# Shaping a nanobody against DinB

The target is the damage-inducible protein DinB from the Bacteroidota/Chlorobiota group, possibly a single domain of it: MPTDPSRLIDLFDYTGWANDLILDAMEALEDGTEPAGEALRLMSHVARAQEIWLGRVQGTEAARQPIWPVFSREECRVRAGASLQAWRTHLASCTTEALDEPIAYRNSKGVAFTSTLGEIALHVVNHGTHHRAQVSRILRIAGHPPPATDYIFYRRRPGGG

The starting binder is a nanobody (VHH): QVQLQESGGGTVQPGGSLKLSCSAAPEIILYTRAMGWFRQAPGQEREFVAGIKIYSGKTYYADSVKGRFTISRDNAMNAVYLQMNSVKAEDTAVYYCAAILYLRGRYYSGTPDYWGQGTQVTVSS

The two are predicted to dock like this:
């Protein structure tokens, strides 16, 4: 259980860094091919999930958007960046106690759940890592070495703390 | 301390060729988004020459050097090369290697994060 919003903010900053690397690497995939299309579908899903989960937390219409949109690579970058900044702003306004606040929501199939804010934030981070790993495999199979997106490399970056 | 190290500068006759090299320090290699070359002639602003995106291999050139210069990358050596062919007097300048890195939690700014110390290229008859 995270005990501090600042640790979650670090993970969201990591997510932004990792998304950037993957989105750049996807440019090596030939447009119109199955690998390019699947990678794009996965990263569109990552960007949308970031929007949807914040919408569920904040009670906005963003929570009801389709979960498998098709975006261009540039649109993925813009939407993923904007939603991560919105997450960062939301978490920066939270106390440690707010992370244990229960959030009631419905999934894309209309089934009701309750999860804490902290659990939801961690889920968004893990969800991104999961799908980026799938894109990394697509890159490797297509003959393109994927970027190193392990969290520990993010921490080791020049000027990083 | 030195993040980018240029080599290969010197004097070359008009119409000749020269190859510049730039190596990136090991600690920045994994984090490099793009590398490239800029140049600055006396009394002039520093100008873009050529660039390469590390993961996609996509290349970019200033109009003044298209067809004459070629940028390439050695994936194993973490080095970038600028092959200068059919050089002209106007190519005389200090050539700087530059790198743009993936930065913590922000978008690409377009401004290089690291610069080399520069290497002189002089085109003279």
């Amino acid at each position: 259980m995270p005990t501090d919003p600042s640790r979650l903010i670090d993970l969201f900053d990591y997510t932004g860094w990792a998304n950037d690397l993957i989105l750049d690497a996807m440019e090596a995939l030939e447009d119109g091919t199955e690998p390019a299309g699947e990678a794009l579908r996965l990263m569109s899903h990552v960007a949308r999930a970031q929007e949807i989960w914040l919408g569920r937390v904040q009670g906005t219409e963003a929570a009801r958007q389709p979960i498998w949109p098709v975006f261009s690579r540039e649109e993925c970058r813009v939407r993923a960046g904007a939603s991560l900044q919105a997450w960062r702003t939301h978490l920066a306004s939270c106390t440690t106690e707010a992370l244990d606040e229960p959030i009631a929501y419905r999934n894309s199939k209309g089934v009701a759940f309750t999860s804490t804010l902290g659990e939801i934030a961690l889920h968004v981070v893990n969800h991104g890592t999961h799908h980026r790993a799938q894109v990394s495999r697509i890159l490797r199979i297509a003959g393109h070495p994927p970027p190193a997106t392990d969290y520990i490399f993010y921490r080791r970056r020049p000027g990083g703390g | 301390q030195v993040q980018l190290q240029e080599s290969g500068g010197g004097t070359v006759q008009p119409g000749g060729s020269l190859k510049l090299s730039c190596s990136a320090a090991p600690e920045i290699i994994l984090y490099t988004r793009a590398m490239g070359w800029f140049r600055q002639a006396p009394g002039q602003e520093r100008e873009f020459v050529a660039g390469i995106k590390i993961y996609s291999g996509k290349t970019y050139y200033a109009d003044s050097v298209k067809g004459r210069f070629t940028i390439s990358r050695d994936n194993a050596m973490n080095a970038v090369y600028l092959q200068m062919n059919s050089v002209k007097a106007e190519d005389t300048a200090v050539y700087y290697c530059a790198a743009i890195l993936y930065l913590r939690g922000r978008y690409y700014s377009g401004t290089p994060d690291y610069w080399g110390q520069g290497t002189q290229v002089t085109v003279s008859s």

The site is mostly helical. An acidic stretch of the target, with D20, D24 and E27, faces binder R33, K53, K58 and Y102. Target W17, F153, R157 and P158 form a patch around binder Y31, while target A25 and P147 meet binder Y55. Numbering runs sequentially along each chain and follows no antibody scheme.

All structures and outcomes here are model predictions, and experiments might show something different. Each variant is compared with its parent, the best design up to that point.

## The CDR3 loop

What does Y107->R, in the binder's CDR3, do to the starting design? Predicted binding is unchanged. Neither tyrosine nor arginine keeps a lasting contact with the target, so the new charge appears to have no partner. The parent stays.

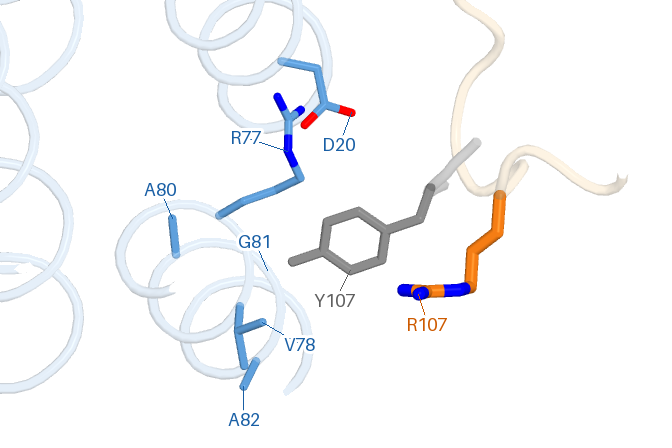
Binder Y107->R is shown with target D20, R77 and G81, with the old side chain in gray, the new one in orange and the target residues in blue. These views use one predicted model apiece and draw its polar contacts as dashes; the text goes by what most predictions agree on, which may be fewer bonds.

How do L103->Q and R104->P fare together, earlier in the same loop? The pair is predicted to be advantageous. Binder position 103 only grazes target W17 with either side chain. Binder R104 lies against target Y154 and R157, bringing positive charges close together, whereas proline keeps those neighbors and also reaches target D13. Elsewhere, binder K53 gains a salt bridge to target D24.

Less repulsion and a stiffer loop are plausible reasons, though neither change is tested alone. Both are carried forward.

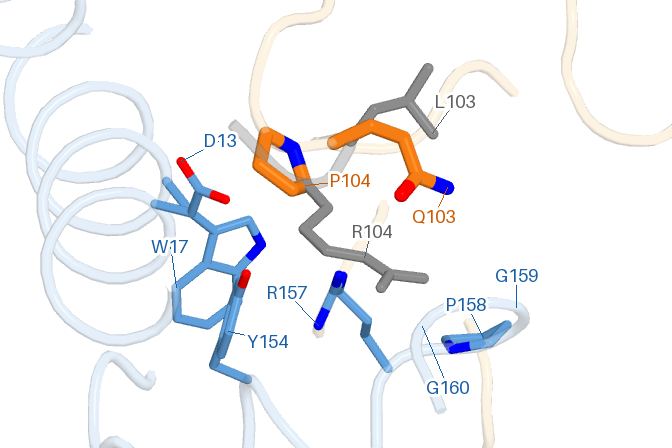
Binder L103->Q and R104->P are shown with target D13, W17, Y154 and R157.

What happens when Y107->R is made in this new parent? It is predicted to be tolerated, with no clear benefit. Binder position 107 again has no steady partner. Binder K58 comes near the like charge of target R73, and binder R33 loses the salt bridge it makes to target D20 in this parent. The change is not kept.

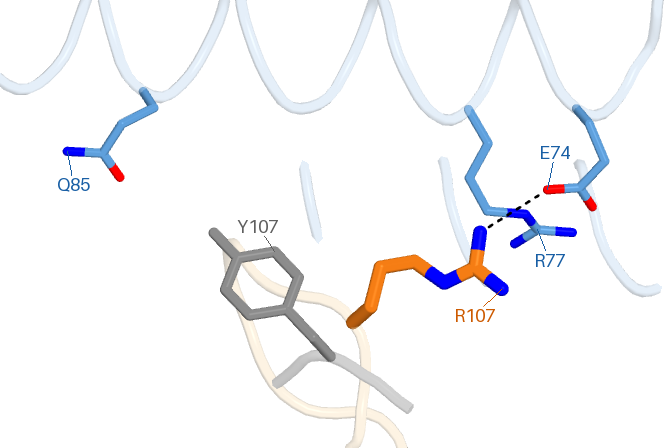
Binder Y107->R is shown with target E74, R77 and Q85.

## The acidic helix and its surroundings

What if Y107->R is combined with R33->Y in CDR1? The result is a large predicted loss. Binder R33 pairs with target D20 and D24, while tyrosine merely rests against D24, and binder K53 also loses its bridge to that aspartate. Binder position 107 remains out of contact.

Since Y107->R alone is neutral in this parent, R33->Y is the likely cause. A positive charge seems to suit these acids despite the nearby target R77. The parent stays.

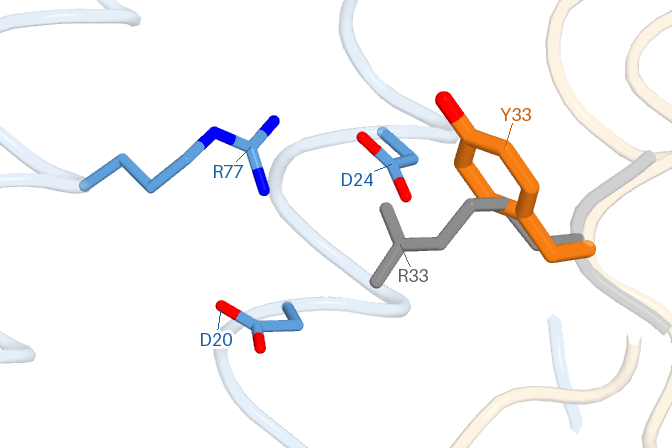
Binder R33->Y is shown with target D20, D24 and R77.

How does the binder respond to E27->D in CDR1, Y55->F in CDR2 and P104->I in CDR3? It is predicted to bind more weakly. Binder position 27 still brushes target P158, F55 still meets target A25 and P147, and I104 keeps proline's contacts with target D13, Y154 and R157. Apart from a lost bridge between binder R33 and target D20, the contacts offer little explanation. All three changes are dropped.

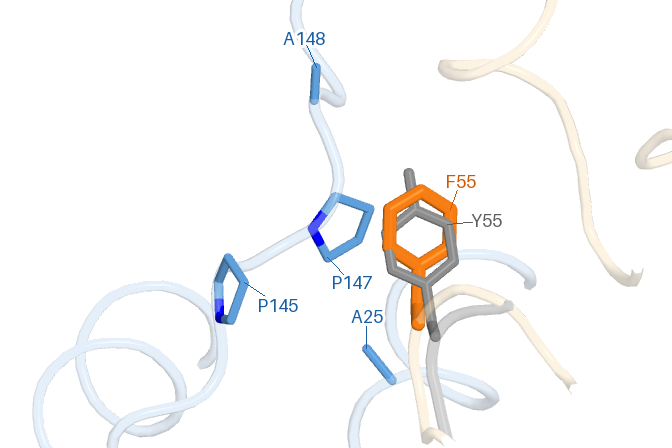
Binder Y55->F is shown with target A25, P145, P147 and A148.

## The binder's tyrosines

What comes of removing a hydroxyl in CDR3 with Y108->F? The modelled interaction stays about the same. Binder Y108 only skims target D24, and phenylalanine has no steady contact, so there seems little to lose in this pose. The parent keeps its tyrosine.

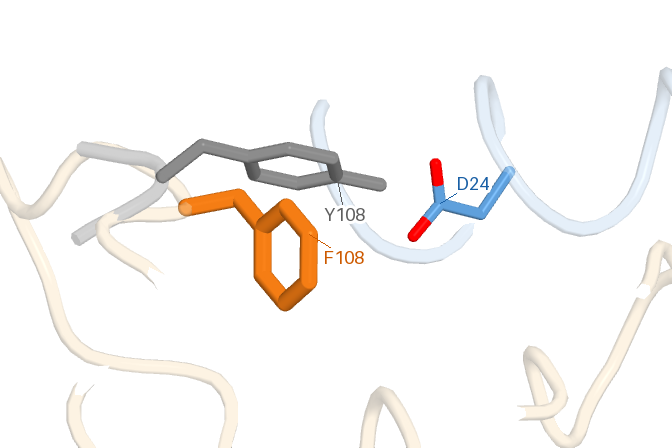
Binder Y108->F is shown with target D24.

And the same substitution in CDR1, Y31->F, together with P104->S? Predicted binding is reduced. Binder Y31 sits among target W17, F153, R157 and P158 and forms a hydrogen bond to the backbone of F153. Phenylalanine keeps those neighbors and adds target Y154 and R156, but the bond is gone.

Binder S104 gives up proline's contacts, and K53 loses its bridge to target D24, although Y55 gains target L21. Either change could account for the loss, and neither is kept.

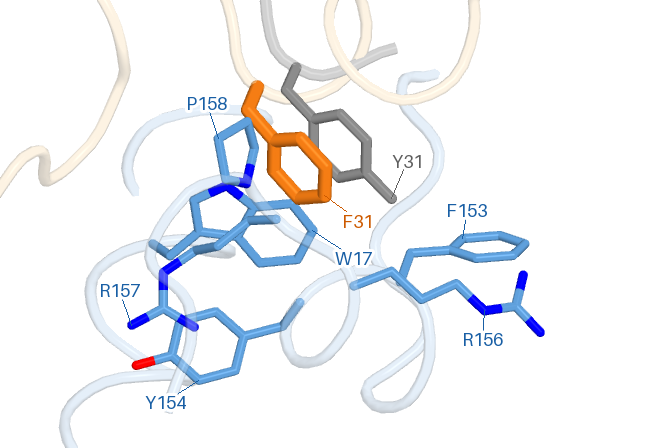
Binder Y31->F is shown with target W17, F153, Y154, R156, R157 and P158.

What follows from Y102->M, Y107->H and Y108->F, all in CDR3? The combination is predicted to be damaging. Binder Y102 lies along target D20, L21 and D24 and forms a hydrogen bond to D24. Methionine touches target W17, D20 and L21 but has no hydroxyl to offer D24. Binder H107 and F108 make no lasting contact.

Binder R33 also loses its bridge to target D20, as does binder K53 to target D24. Y102 may therefore help organize this polar cluster, though the variant does not isolate it. The parent stays.

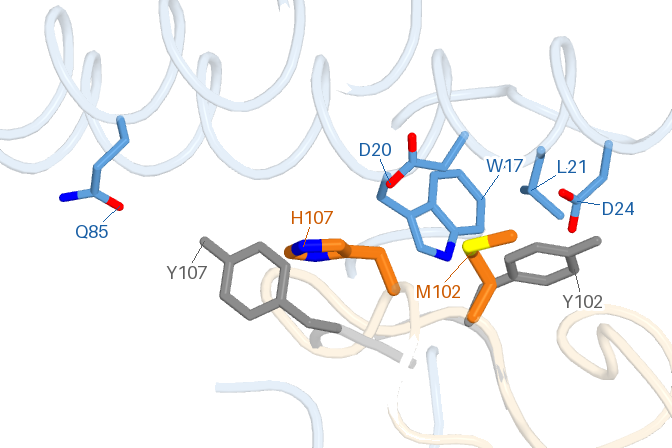
Binder Y102->M and Y107->H are shown with target W17, D20, L21, D24 and Q85.

How does R33->Y fare alongside Y55->L in CDR2 and Y114->L in CDR3? The modelled interaction gets weaker. Binder position 33 again trades its salt bridges for simple contact with target D24. Binder L55 keeps target A25 and P147 and adds L21 and D24, while binder L114 loses a faint touch on target P158. Binder L101 also leaves that proline, and binder P104 leaves target D13.

The loss fits a need for positive charge at binder position 33, although the other changes may contribute. None is carried forward.

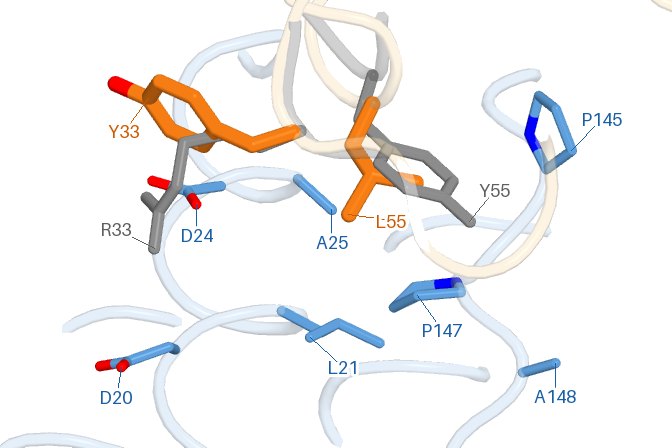
Binder R33->Y and Y55->L are shown with target D20, L21, D24, A25 and P147.

## Where CDR1 and CDR3 meet the target

What is the effect of A34->F in CDR1 with R106->A and Y107->R in CDR3? This variant is predicted to bind more tightly. Binder positions 106 and 107, previously without steady partners, now join the interface: A106 rests on target G16, and R107 forms a salt bridge to target D13 while lying against the like-charged target R88. Binder G105 gains a backbone-to-backbone hydrogen bond with target D13, and binder Y108 bonds to target D20. Binder position 34 stays out of contact.

Other contacts shift as well. Binder Y55 trades target A25 for L21, binder R33 loses its bridge to target D20, and binder P104 leaves target R157. Because Y107->R alone is neutral, the accompanying changes probably help the loop settle differently, but the credit cannot be divided. All three enter the parent.

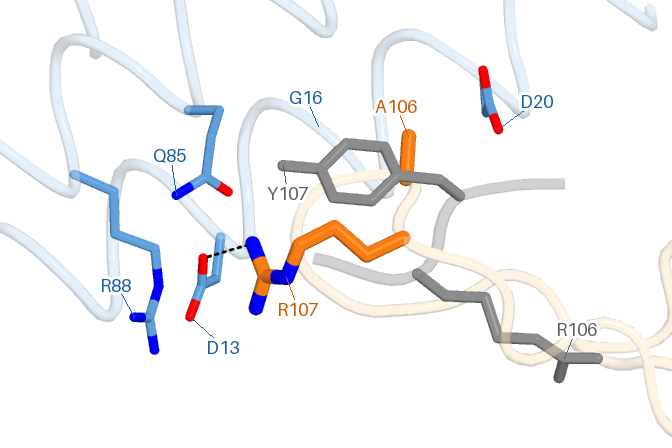
Binder R106->A and Y107->R are shown with target D13, G16, D20 and R88, with the old binder laid onto the new pose.

What do Y31->P in CDR1 and L101->I in CDR3 do? Predicted binding is sharply reduced. Binder P31 touches target W17 and L21 but gives up F153, R157 and P158, along with the backbone hydrogen bond. Binder I101 loses leucine's contact with target P158, which binder V2 now meets. Both changes withdraw from the same patch, a likely reason for the loss, and both are discarded.

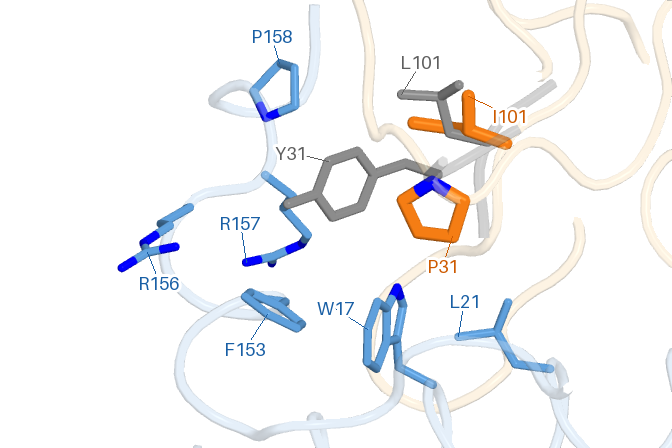
Binder Y31->P and L101->I are shown with target W17, L21, F153, R157 and P158.

What does R33->K do on its own? It gives a predicted gain and is carried forward. In the parent, binder R33 bridges only to target D24, whereas lysine reaches D20 as well and remains near target R77. Binder Y55 regains target A25, and binder A106 meets target D20.

Lysine's smaller charged group may fit better beside these acids. Arginine reaches target D20 in other variants, however, so that bridge is probably only part of the explanation.

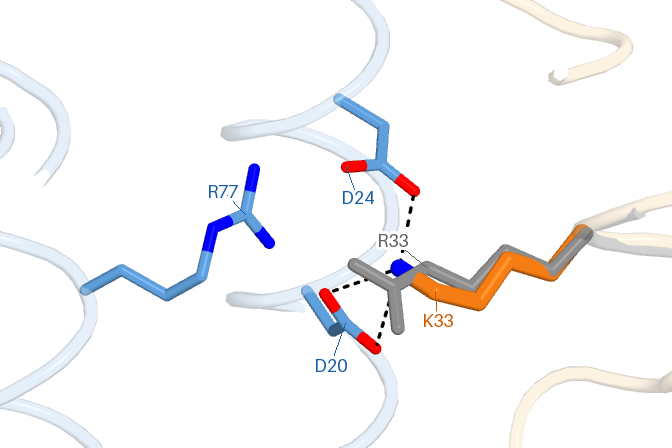
Binder R33->K is shown with target D20, D24 and R77.

What happens when K33->R, Q103->L and P104->R restore three starting residues? The modelled interaction gets much weaker. Binder R33 keeps the bridges to target D20 and D24, and L103 grazes target W17 just as glutamine does. Binder R104 touches target D13 but loses proline's contact with Y154. Packing is also lost between binder K53 and target D24, binder Y55 and target L21, and binder A106 and target D20.

The outcome agrees with the earlier gains from the opposite changes, though the contacts do not fully explain its size. The parent stays.

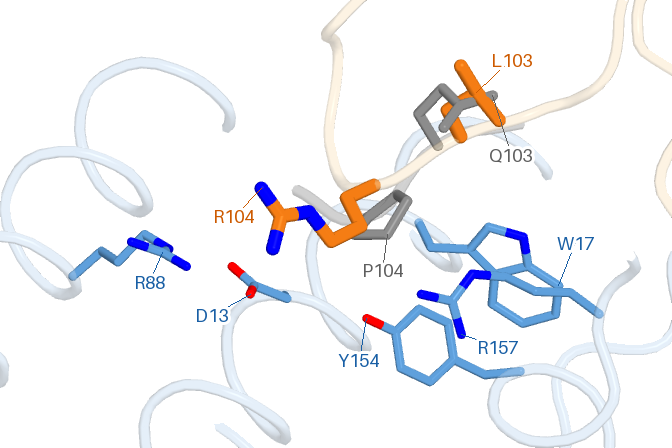
Binder Q103->L and P104->R are shown with target D13, W17, Y154 and R157.

## The patch around target W17 and F153

How do Y31->S, Y55->F and G105->Y, one in each CDR, work together? They are predicted to be strongly damaging. Binder S31 only brushes target W17 and R157, and F55 loses target L21. Binder Y105 reaches target D13, L84, Q85 and R88 and still forms a hydrogen bond to D13, but glycine's backbone pairing is gone. Binder R107 loses its bridge to target D13, and binder P104 leaves target Y154.

Both the vacated patch and a disturbed CDR3 could contribute. None of the changes is kept.

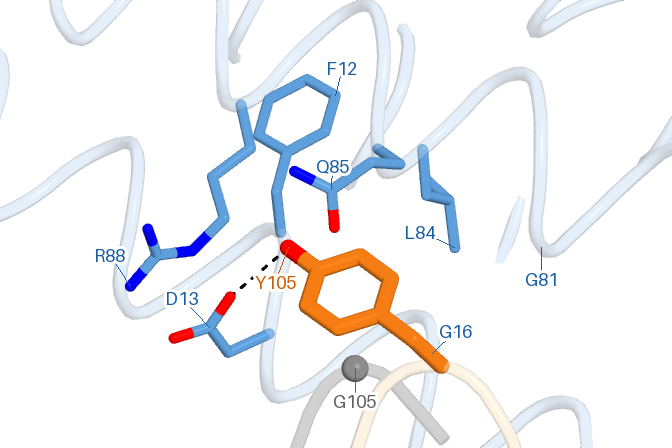
Binder G105->Y is shown with target D13, L84, Q85 and R88.

What about Y31->K alone? The variant is predicted to bind more weakly and is set aside. Lysine only skims target F153 and R156, losing tyrosine's broad packing and hydrogen bond, and binder L101 leaves target P158. A flexible cation seems poorly suited to a surface made of rings and arginines.

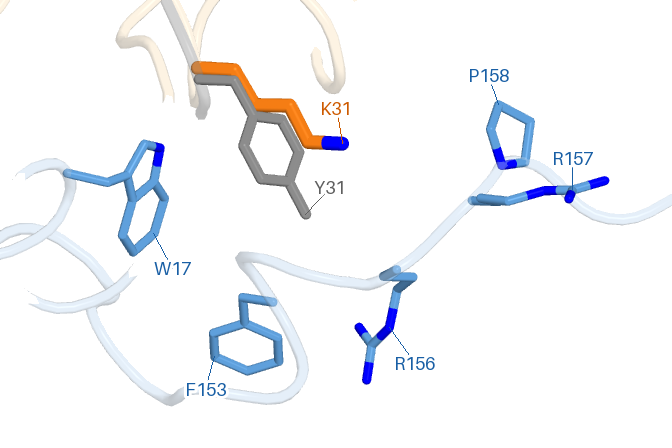
Binder Y31->K is shown with target W17, F153, R156, R157 and P158.

And an uncharged chain, with Y31->M? This is also a predicted loss, so the parent stays. Methionine keeps target R157 and P158 but loses W17, F153 and the hydrogen bond, while binder Y55 slips off target A25. Hydrophobic character alone apparently cannot replace tyrosine's flat ring and hydroxyl.

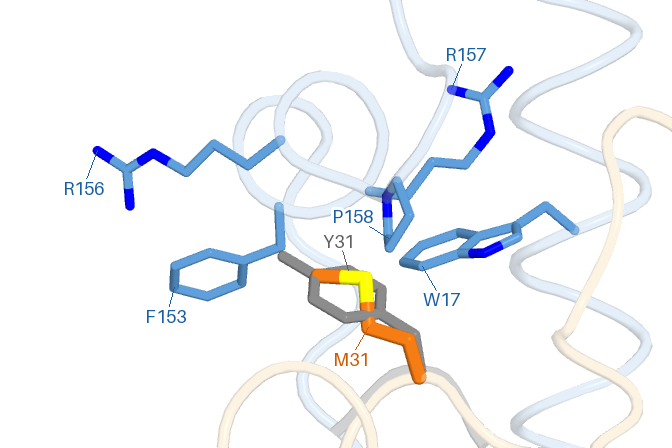
Binder Y31->M is shown with target W17, F153, R157 and P158.

## The whole interface

The best design carries R33->K, A34->F, L103->Q, R104->P, R106->A and Y107->R, and is predicted to bind far more tightly than the start, with a confidently modelled interface.

Its sequence is: QVQLQESGGGTVQPGGSLKLSCSAAPEIILYTKFMGWFRQAPGQEREFVAGIKIYSGKTYYADSVKGRFTISRDNAMNAVYLQMNSVKAEDTAVYYCAAILYQPGARYSGTPDYWGQGTQVTVSS

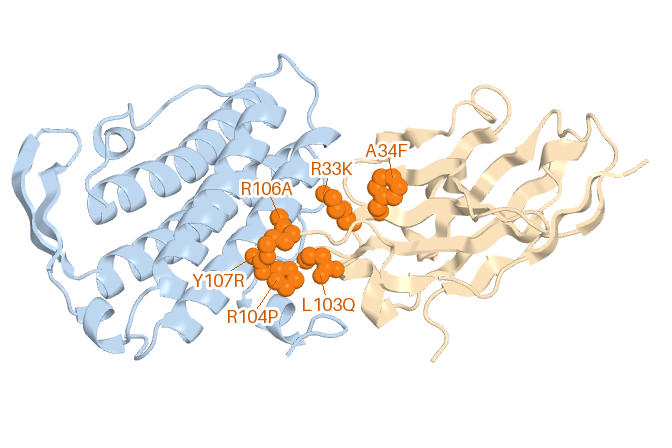
The whole final complex is shown with the target in pale blue, the binder in pale orange and the side chains that differ from the start as orange spheres.

The predictions favor tyrosine at binder position 31, where it spans target W17, F153, R157 and P158 and bonds to the target backbone. Facing target D20 and D24, they favor a positive charge at binder position 33, with lysine ahead of arginine in the direct comparison. Binder Y102 and K53 also engage target D24, and binder Y55 covers target L21, A25 and P147, although none of these is tested alone.

In CDR3, the predictions favor Q103 with P104, and A106 with R107 alongside F34 in CDR1. The evidence supports these as sets, in a loop where binder G105 and R107 hold target D13. They argue against replacing binder Y31 or removing the charge at position 33 and, less directly, against methionine at 102, replacing the proline at 104 or putting tyrosine at 105.